# Shaping a nanobody interface against ribonuclease H

The starting design is a 118-residue nanobody that sits against a loop and the neighbouring helices of a bacterial ribonuclease H, an enzyme that cleaves the RNA strand of RNA–DNA hybrids. Every structure and binding outcome here is computed, and none comes from a measurement.

Target sequence: MVKTLILRTDGGARGNPGSAAIGVVIEDKTGQEIKTISHYIGEATNNQAEYKAIYAGLKAAKEIGAQEIICYLDSELVVKQLKLEYKVKDKELAPLFIKTWNLAQEFKEIKFIHVPRERNKRADWLVNQALDKYEK

Starting nanobody: QVQLVESGGGLVQPGGSLRLSCAASGFTFDDYYMTWVRQAPGKGPEWIAVISDVVILHRTDSTKGRFTISRDNAKNTLYLQMTSLKPEDTALYYCAKVEGIRAPLKYRGPGTQVTVSS

Modelled complex:
């Protein structure tokens, strides 16, 4: 039996660049949350935060033992870059992209799926929770 | 029409070096990731590396450090510098235009044979 997990991620900044955080949700196939991450990551652009979120999610899913993973992101750009449909041209994003892509190849099966922001609310909430906590 | 033509293969002794070239035409070369893929008899295709202007993605651990992928966008040419060649490197080597992770072999050349033998 192959272990399959669902990953939902969001990364965002207040400003671009600005104070940034990541939100990660790992679910089993029934949709039950088995792990979440809500971390302030310092100053970053929105795209840097998105890559840091998906990297952290993949790393956590691998530690749980996932062999197959379905990843939902609300960034169409990041999804297309990870699928090699769009090139990464930004020199500051390239290292984040490379290590994320390399980690993705360690899974037996992986899918990246773009979803609208209104369908990524739990991950978005975790981002805002981390940012709100930092401001206190 | 997309055309990819590989050259530079041949017979070489273990420890030797070869430089493969791939001439590309029929598309805007600069816009795409390019890859070298090898296929040994009885094995599936094995992606060696993927390259753009600022990104190199190594996919085959056994060739990392020995094989260097590069490109010259002005000449529409992809290169693979191979060093410290081993008998296990014996394969048909072909270049391919990457359109996405799912179908990199759709647009590929006929390949150039590399044989590493005493």
């Amino acid at each position: 039996m192959v272990k399959t997990l669902i990953l939902r991620t969001d990364g965002g900044a207040r400003g671009n660049p600005g104070s940034a955080a990541i939100g990660v949700v790992i679910e089993d196939k029934t949709g039950q949350e088995i792990k979440t991450i809500s971390h302030y990551i310092g100053e970053a652009t929105n795209n840097q935060a998105e890559y840091k979120a998906i990297y952290a999610g993949l790393k956590a899913a691998k530690e749980i033992g996932a062999q197959e993973i379905i990843c939902y992101l609300d960034s169409e750009l990041v999804v297309k870059q990870l699928k090699l449909e769009y090139k990464v041209k930004d020199k500051e994003l390239a290292p984040l992209f490379i290590k994320t892509w390399n980690l993705a190849q360690e899974f037996k099966e992986i899918k990246f799926i773009h979803v609208p922001r209104e369908r990524n609310k739990r991950a978005d909430w975790l981002v805002n929770q981390a940012l709100d906590k930092y401001e206190k | 029409q997309v055309q990819l033509v590989e050259s530079g293969g041949g017979l070489v002794q273990p420890g030797g070096s070869l430089r493969l070239s791939c001439a590309a035409s029929g598309f805007t070369f600069d816009d795409y990731y390019m890859t070298w893929v090898r296929q040994a008899p009885g094995k599936g295709p094995e992606w060696i590396a993927v390259i753009s202007d600022v990104v190199i993605l190594h996919r085959t651990d056994s060739t990392k450090g020995r094989f260097t992928i590069s490109r010259d966008n002005a000449k529409n040419t992809l290169y693979l510098q191979m060093t410290s060649l081993k008998p296990e490197d014996t394969a048909l080597y072909y270049c391919a235009k990457v359109e996405g992770i799912r179908a990199p072999l759709k647009y590929r050349g006929p390949g150039t044979q590399v044989t590493v033998s005493s």

Numbering runs sequentially along each chain, without an antibody scheme. In the binder's first variable loop, CDR1, D30 makes a backbone hydrogen bond to target K87, and Y33 lies against target L84 and K87. In CDR2, S52 touches that same lysine, D53 forms a salt bridge with it, and V54 meets target K89. Binder V55, L57 and R59 cover the target's hydrophobic F97, I98 and W101. From CDR3, V98 and I101 touch target L84, and I101 shares a backbone hydrogen bond with target K83.

## Step 1: V54L and H58M

Binder V54 rests on target K89, while H58 grazes target N102. With both substitutions, predicted affinity rises sharply, and this variant becomes the working design.

L54 reaches target K89, K91 and A94, whereas M58 only brushes target W101. Binder V50 gains contact with target L84, while S52 and L57 ease away from target K87 and I98, respectively. Leucine's longer reach plausibly buries more nonpolar surface, although this step cannot separate the two substitutions.

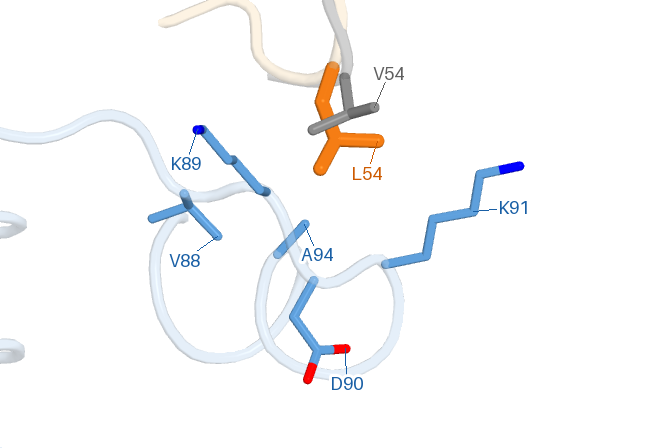
V54L beside target K89, K91 and A94, with the old side chain gray, the new one orange and target residues blue. Dashes in these pictures mark polar contacts in a single prediction; a bond that most other predictions lack is treated as absent in the text.

## Step 2: D31F and Y33V

Binder D31 skims target K87, and Y33 lies against target L84 and K87. The variant ranks far lower than the working design. No reliable binding pose emerges. Losing the tyrosine ring or an acid near lysine could be responsible.

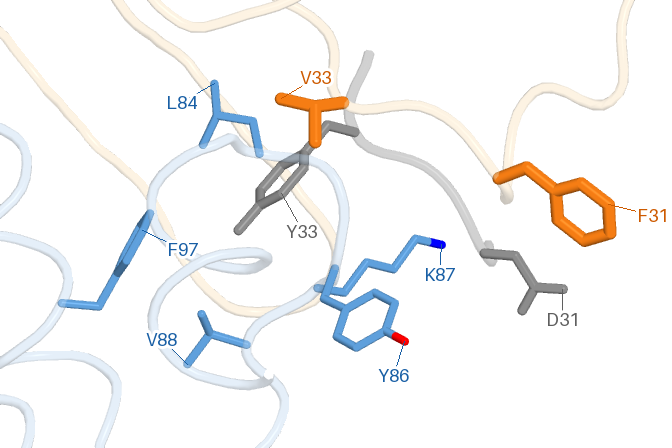
Y33V and D31F with target L84, K87 and F97.

## Step 3: S52D

Binder S52 sits at the edge of target K87. Aspartate is predicted to diminish binding greatly. D52 presses against that lysine, and binder L57 regains target I98, so the contacts do not explain the loss. Crowding a second acid beside D53 may be costly.

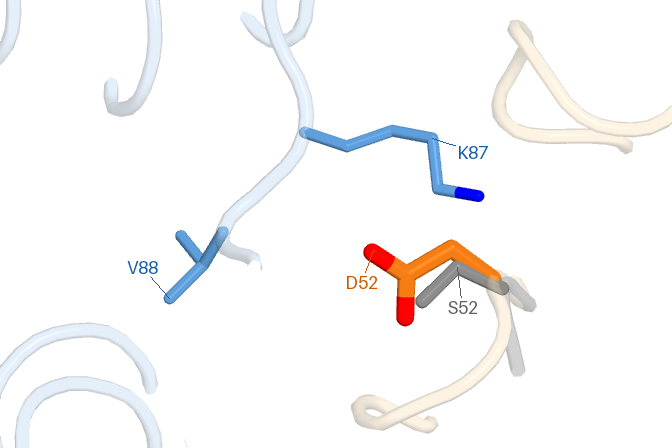
S52D near target K87 and V88.

## Step 4: Y33Q and V50I

Both binder residues touch target L84, and Y33 also meets target K87. The pair comes out far behind in the prediction, with no dependable placement on the target. Glutamine lacks tyrosine's flat face and isoleucine adds bulk, so either might spoil the fit.

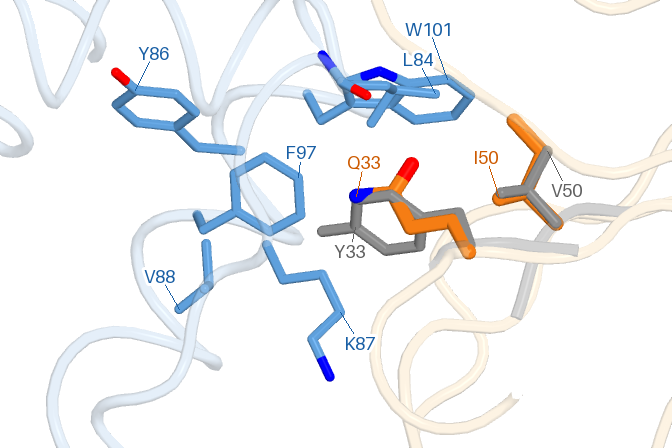
Y33Q and V50I, laid onto the working design's pose, near target L84, K87 and W101.

## Step 5: Y33L

This time binder Y33, the partner of target L84 and K87, changes alone. Predicted affinity falls steeply, and the pose becomes uncertain. Hydrophobicity alone appears insufficient: the site probably needs tyrosine's ring shape, its hydroxyl, or both.

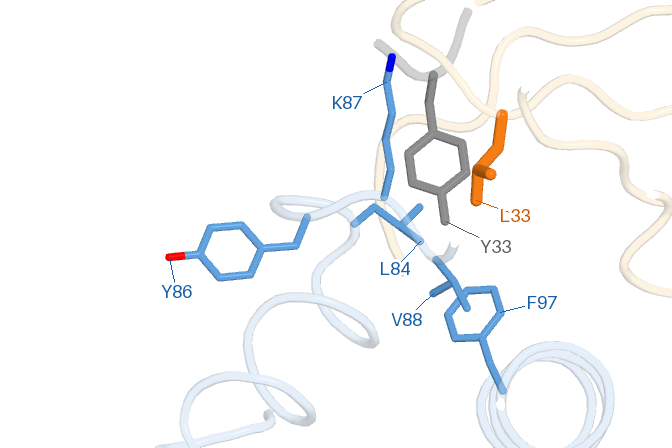
Y33L beside target L84, K87 and V88.

## Step 6: G100Y

In CDR3, G100 lightly contacts target K83, L84 and E85. The tyrosine variant ranks lower. Its ring meets target E85 and binder L57 reaches target I98, but binder V50 loses target L84. Bulk in place of glycine may shift the binder off its seat.

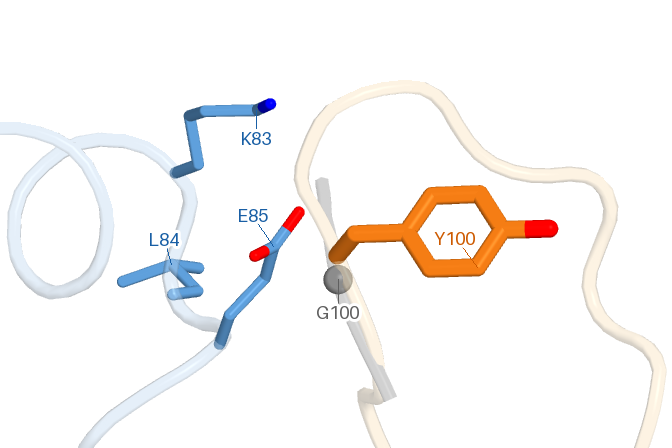
G100Y beside target K83, L84 and E85.

## Step 7: M58P and I101F

Binder M58 brushes target W101, while binder I101 lies against target K83 and L84 and hydrogen-bonds to the K83 backbone. Predicted affinity is about unchanged, so the working design stays.

F101 keeps those contacts and adds target W101 and Q105, while P58 remains peripheral. A bond between backbones can survive a side-chain swap, and the extra contact brings no evident benefit.

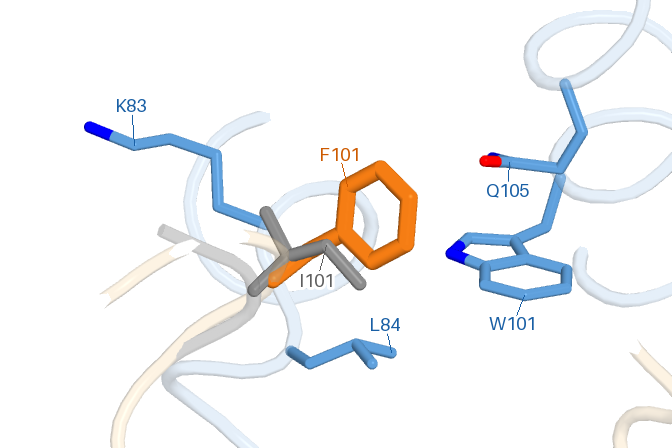
I101F among target K83, L84, W101 and Q105.

## Step 8: Y33H and R102S

Binder Y33 rests on target L84 and K87. R102, in CDR3, forms a salt bridge with target E109 and a hydrogen bond to the target I110 backbone. Replacing both is predicted to diminish binding severely, leaving no trustworthy pose. Given step 5, the smaller, more polar histidine is a likely cause, though R102S may contribute.

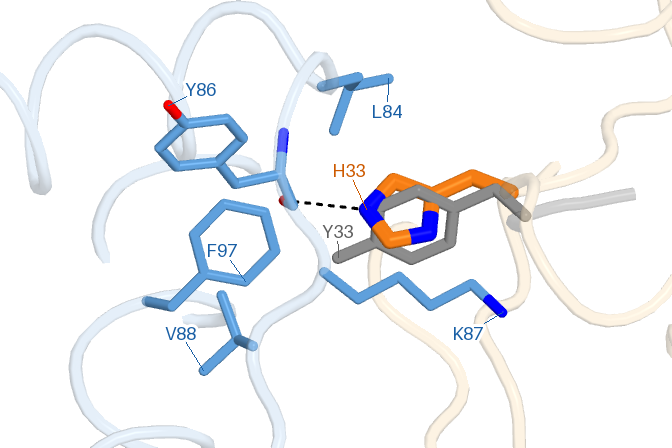
Y33H near target L84, K87 and V88.

## Step 9: L57Y

Binder L57 nestles among target L84, F97 and W101. Tyrosine comes out far behind in the prediction, and the binder cannot be placed reliably. This hydrophobic patch probably has little room for a longer, rigid side chain with a polar tip.

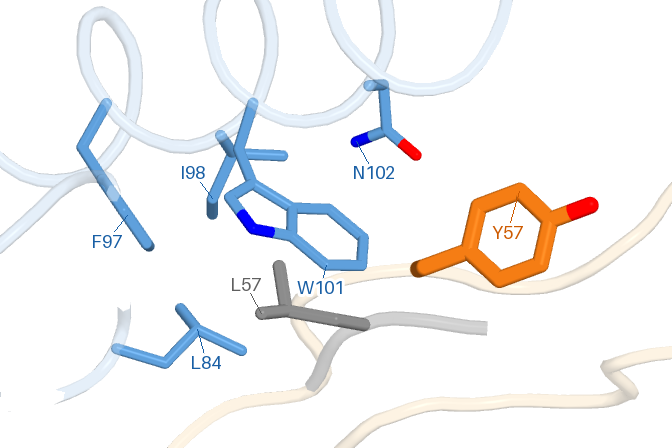
L57Y among target L84, F97, I98 and W101.

## Step 10: R59V and G100F

Binder R59 lies against target W101, and G100 skims target K83, L84 and E85. Predicted affinity falls sharply, with no convincing pose. Valine may be too short to cover the tryptophan, and phenylalanine may repeat the difficulty of G100Y. Their shares cannot be separated.

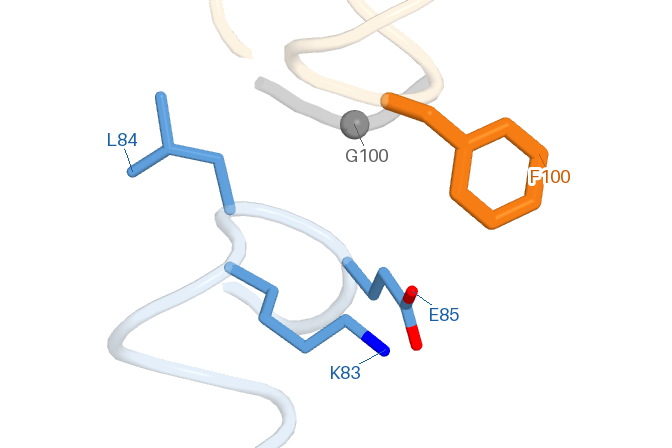
G100F beside target K83, L84 and E85.

## Step 11: R102L

Binder R102, which bonds to target E109 and the I110 backbone, now changes alone. Leucine is predicted to boost binding and enters the working design.

L102 has no persistent target contact, but binder Y33 gains a hydrogen bond to the target V88 backbone. Arginine's salt bridge may not have repaid the cost of holding a flexible, positive side chain near a lysine-rich surface.

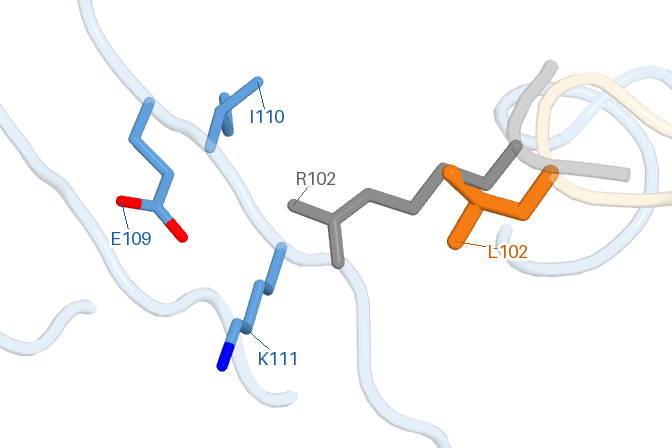
R102L with target E109, I110 and K111.

## Step 12: T28N and I101W

T28, in CDR1, makes no lasting target contact, while binder I101 meets target K83 and L84. The variant ranks about level and is not carried forward. The new tryptophan retains the backbone bond and reaches target W101 and Q105, while N28 stays clear. As with phenylalanine, a larger ring seems merely tolerated.

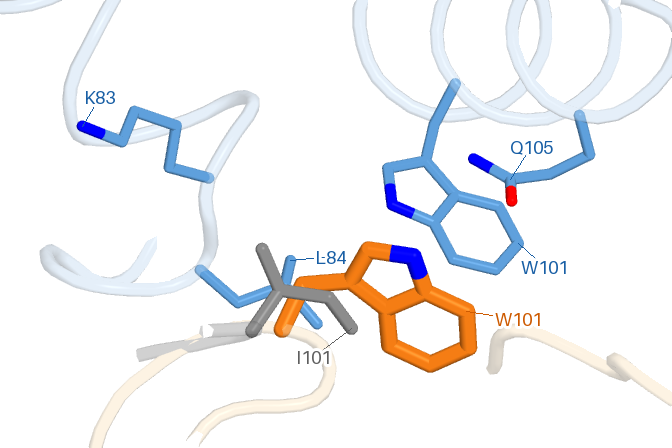
Binder I101W among target K83, L84, W101 and Q105.

## Step 13: T28N and L105F

Neither binder T28 nor L105, in CDR3, consistently touches the target. The pair comes out behind in the prediction. Both new residues also stay clear, yet binder W47 gains contact with target L84 as L57 loses it. An indirect shift from L105F is plausible, since T28N was tolerated in step 12.

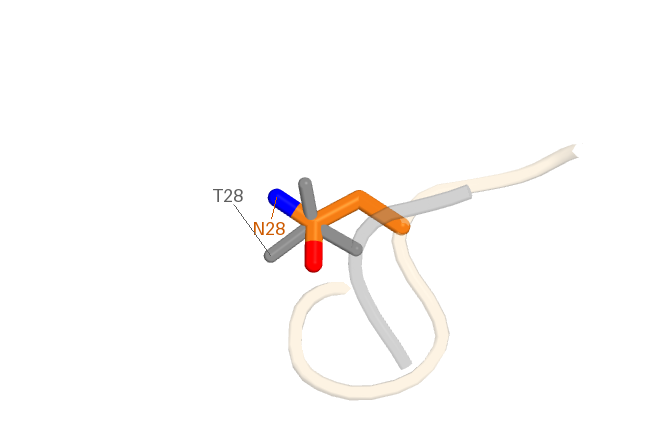
T28N, with no target residue close enough to draw.

## Step 14: D31E and V50T

Binder D31 grazes target K87, and V50 sits against target L84. Predicted affinity falls. E31 remains marginal, while T50 scarcely reaches target L84 and binder L57 loses it. Threonine resembles valine in shape, but its hydroxyl may suit this nonpolar contact poorly. An effect of D31E is not excluded.

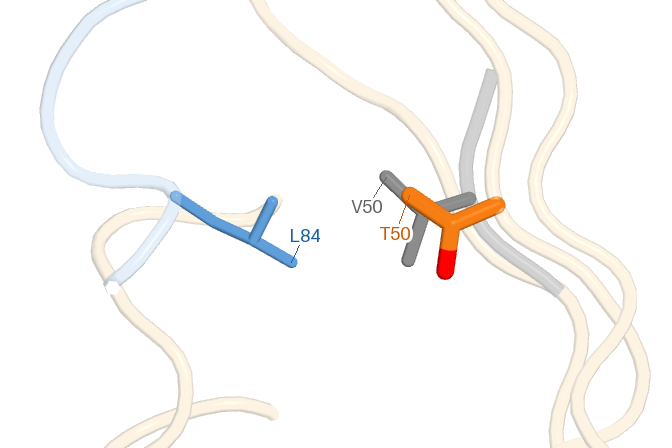
V50T beside target L84.

## Step 15: G100A and I101V

Binder G100 skirts target K83, L84 and E85, while I101 leans on the first two and bonds to the K83 backbone. The variant ranks far lower, and its placement is unresolved. Alanine may restrict the loop, valine may cover target L84 less well, or both.

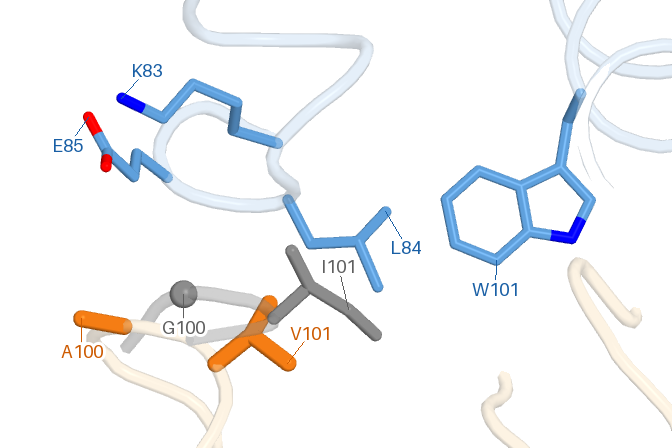
G100A and I101V, laid onto the working design's pose, near target K83, L84 and E85.

## Step 16: I101W

Binder I101, against target K83 and L84, is replaced on its own. Predicted affinity holds roughly steady, and isoleucine stays. Tryptophan preserves those contacts and the backbone bond while adding target W101 and Q105, which suggests that isoleucine already supplies what matters here.

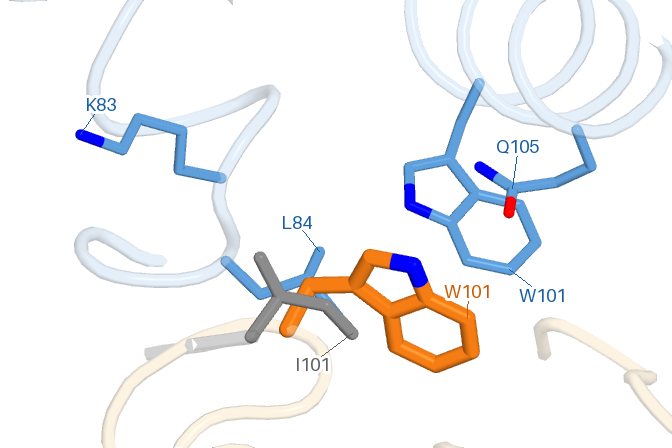
Binder I101W beside target K83, L84, W101 and Q105.

## Step 17: M58H and L102D

Neither binder M58 nor L102 has a stable target contact in the working design. The pair comes out ahead in the prediction, and both substitutions are kept.

The restored H58 brushes target W101, and D102 just reaches target K83. Binder Y33 loses its bond to target V88, and L57 loses target L84. An acid may complement the nearby lysines, which fits the order of arginine, leucine and aspartate at this position, but histidine could share the credit.

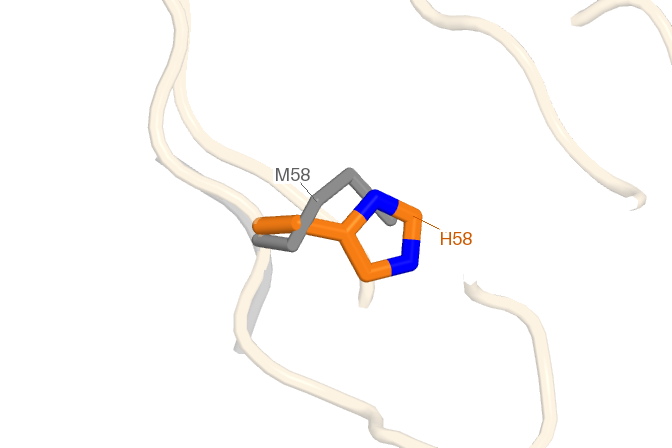
M58H, with no target residue close enough to draw.

## Step 18: I101F

Binder I101 still lies against target K83 and L84. Phenylalanine ranks about the same and is not adopted. It keeps the backbone bond and touches target L84 and W101. Binder Y33 regains its bond to target V88, and R59 meets target Q105, but these additions apparently bring little net benefit.

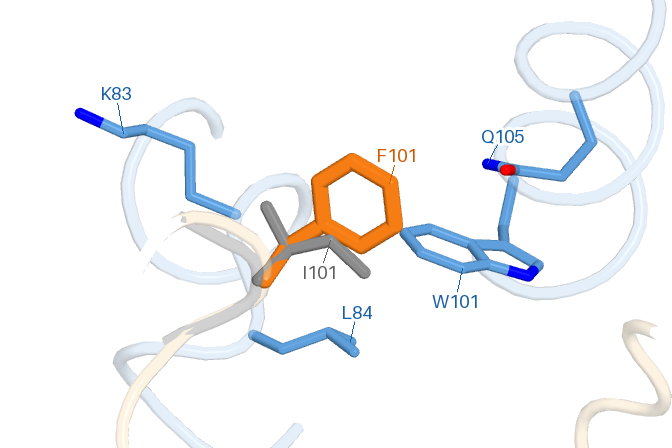
I101F beside target K83, L84, W101 and Q105.

## The final design: V54L and R102D

The best design is the one from step 17. It ranks far higher than the start, and its interface is predicted with confidence. Because position 58 returns to histidine, only V54L and R102D distinguish it.

Final nanobody: QVQLVESGGGLVQPGGSLRLSCAASGFTFDDYYMTWVRQAPGKGPEWIAVISDLVILHRTDSTKGRFTISRDNAKNTLYLQMTSLKPEDTALYYCAKVEGIDAPLKYRGPGTQVTVSS

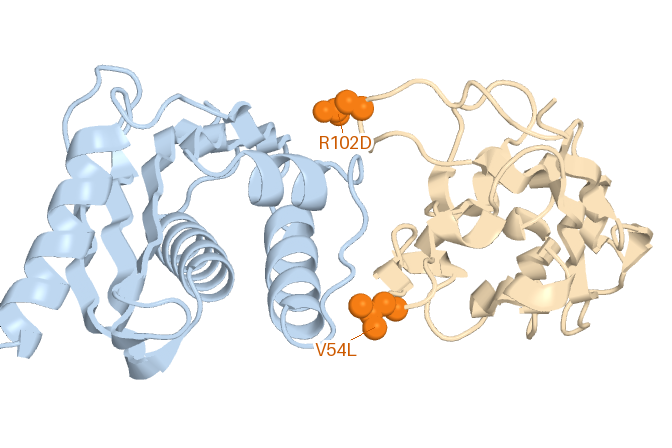
The final complex, with the target pale blue, the binder pale orange and side chains that differ from the start as orange spheres.

## What this target wants from a binder

The predictions favor closely fitted hydrophobic contacts around target L84, F97 and W101. On the binder, that means tyrosine at 33, valine at 50 and 55, leucine at 57, and the long side chain of R59 across the tryptophan. Position 101 supplies a backbone bond to target K83 and accepts isoleucine, phenylalanine or tryptophan, with glycine preferred just before it.

Along the target's lysines, the favored design holds K87 with binder D30 and D53 and extends L54 toward target K89, K91 and A94. Binder position 102 does better with leucine than arginine, and possibly better still with an acid.

The predictions discourage replacing binder Y33, adding an acid at 52, or placing a large ring at 57 or 100. Less certainly, they disfavor a polar residue at 50 and extra bulk at 105. Added contacts alone are a poor guide to predicted affinity at this site.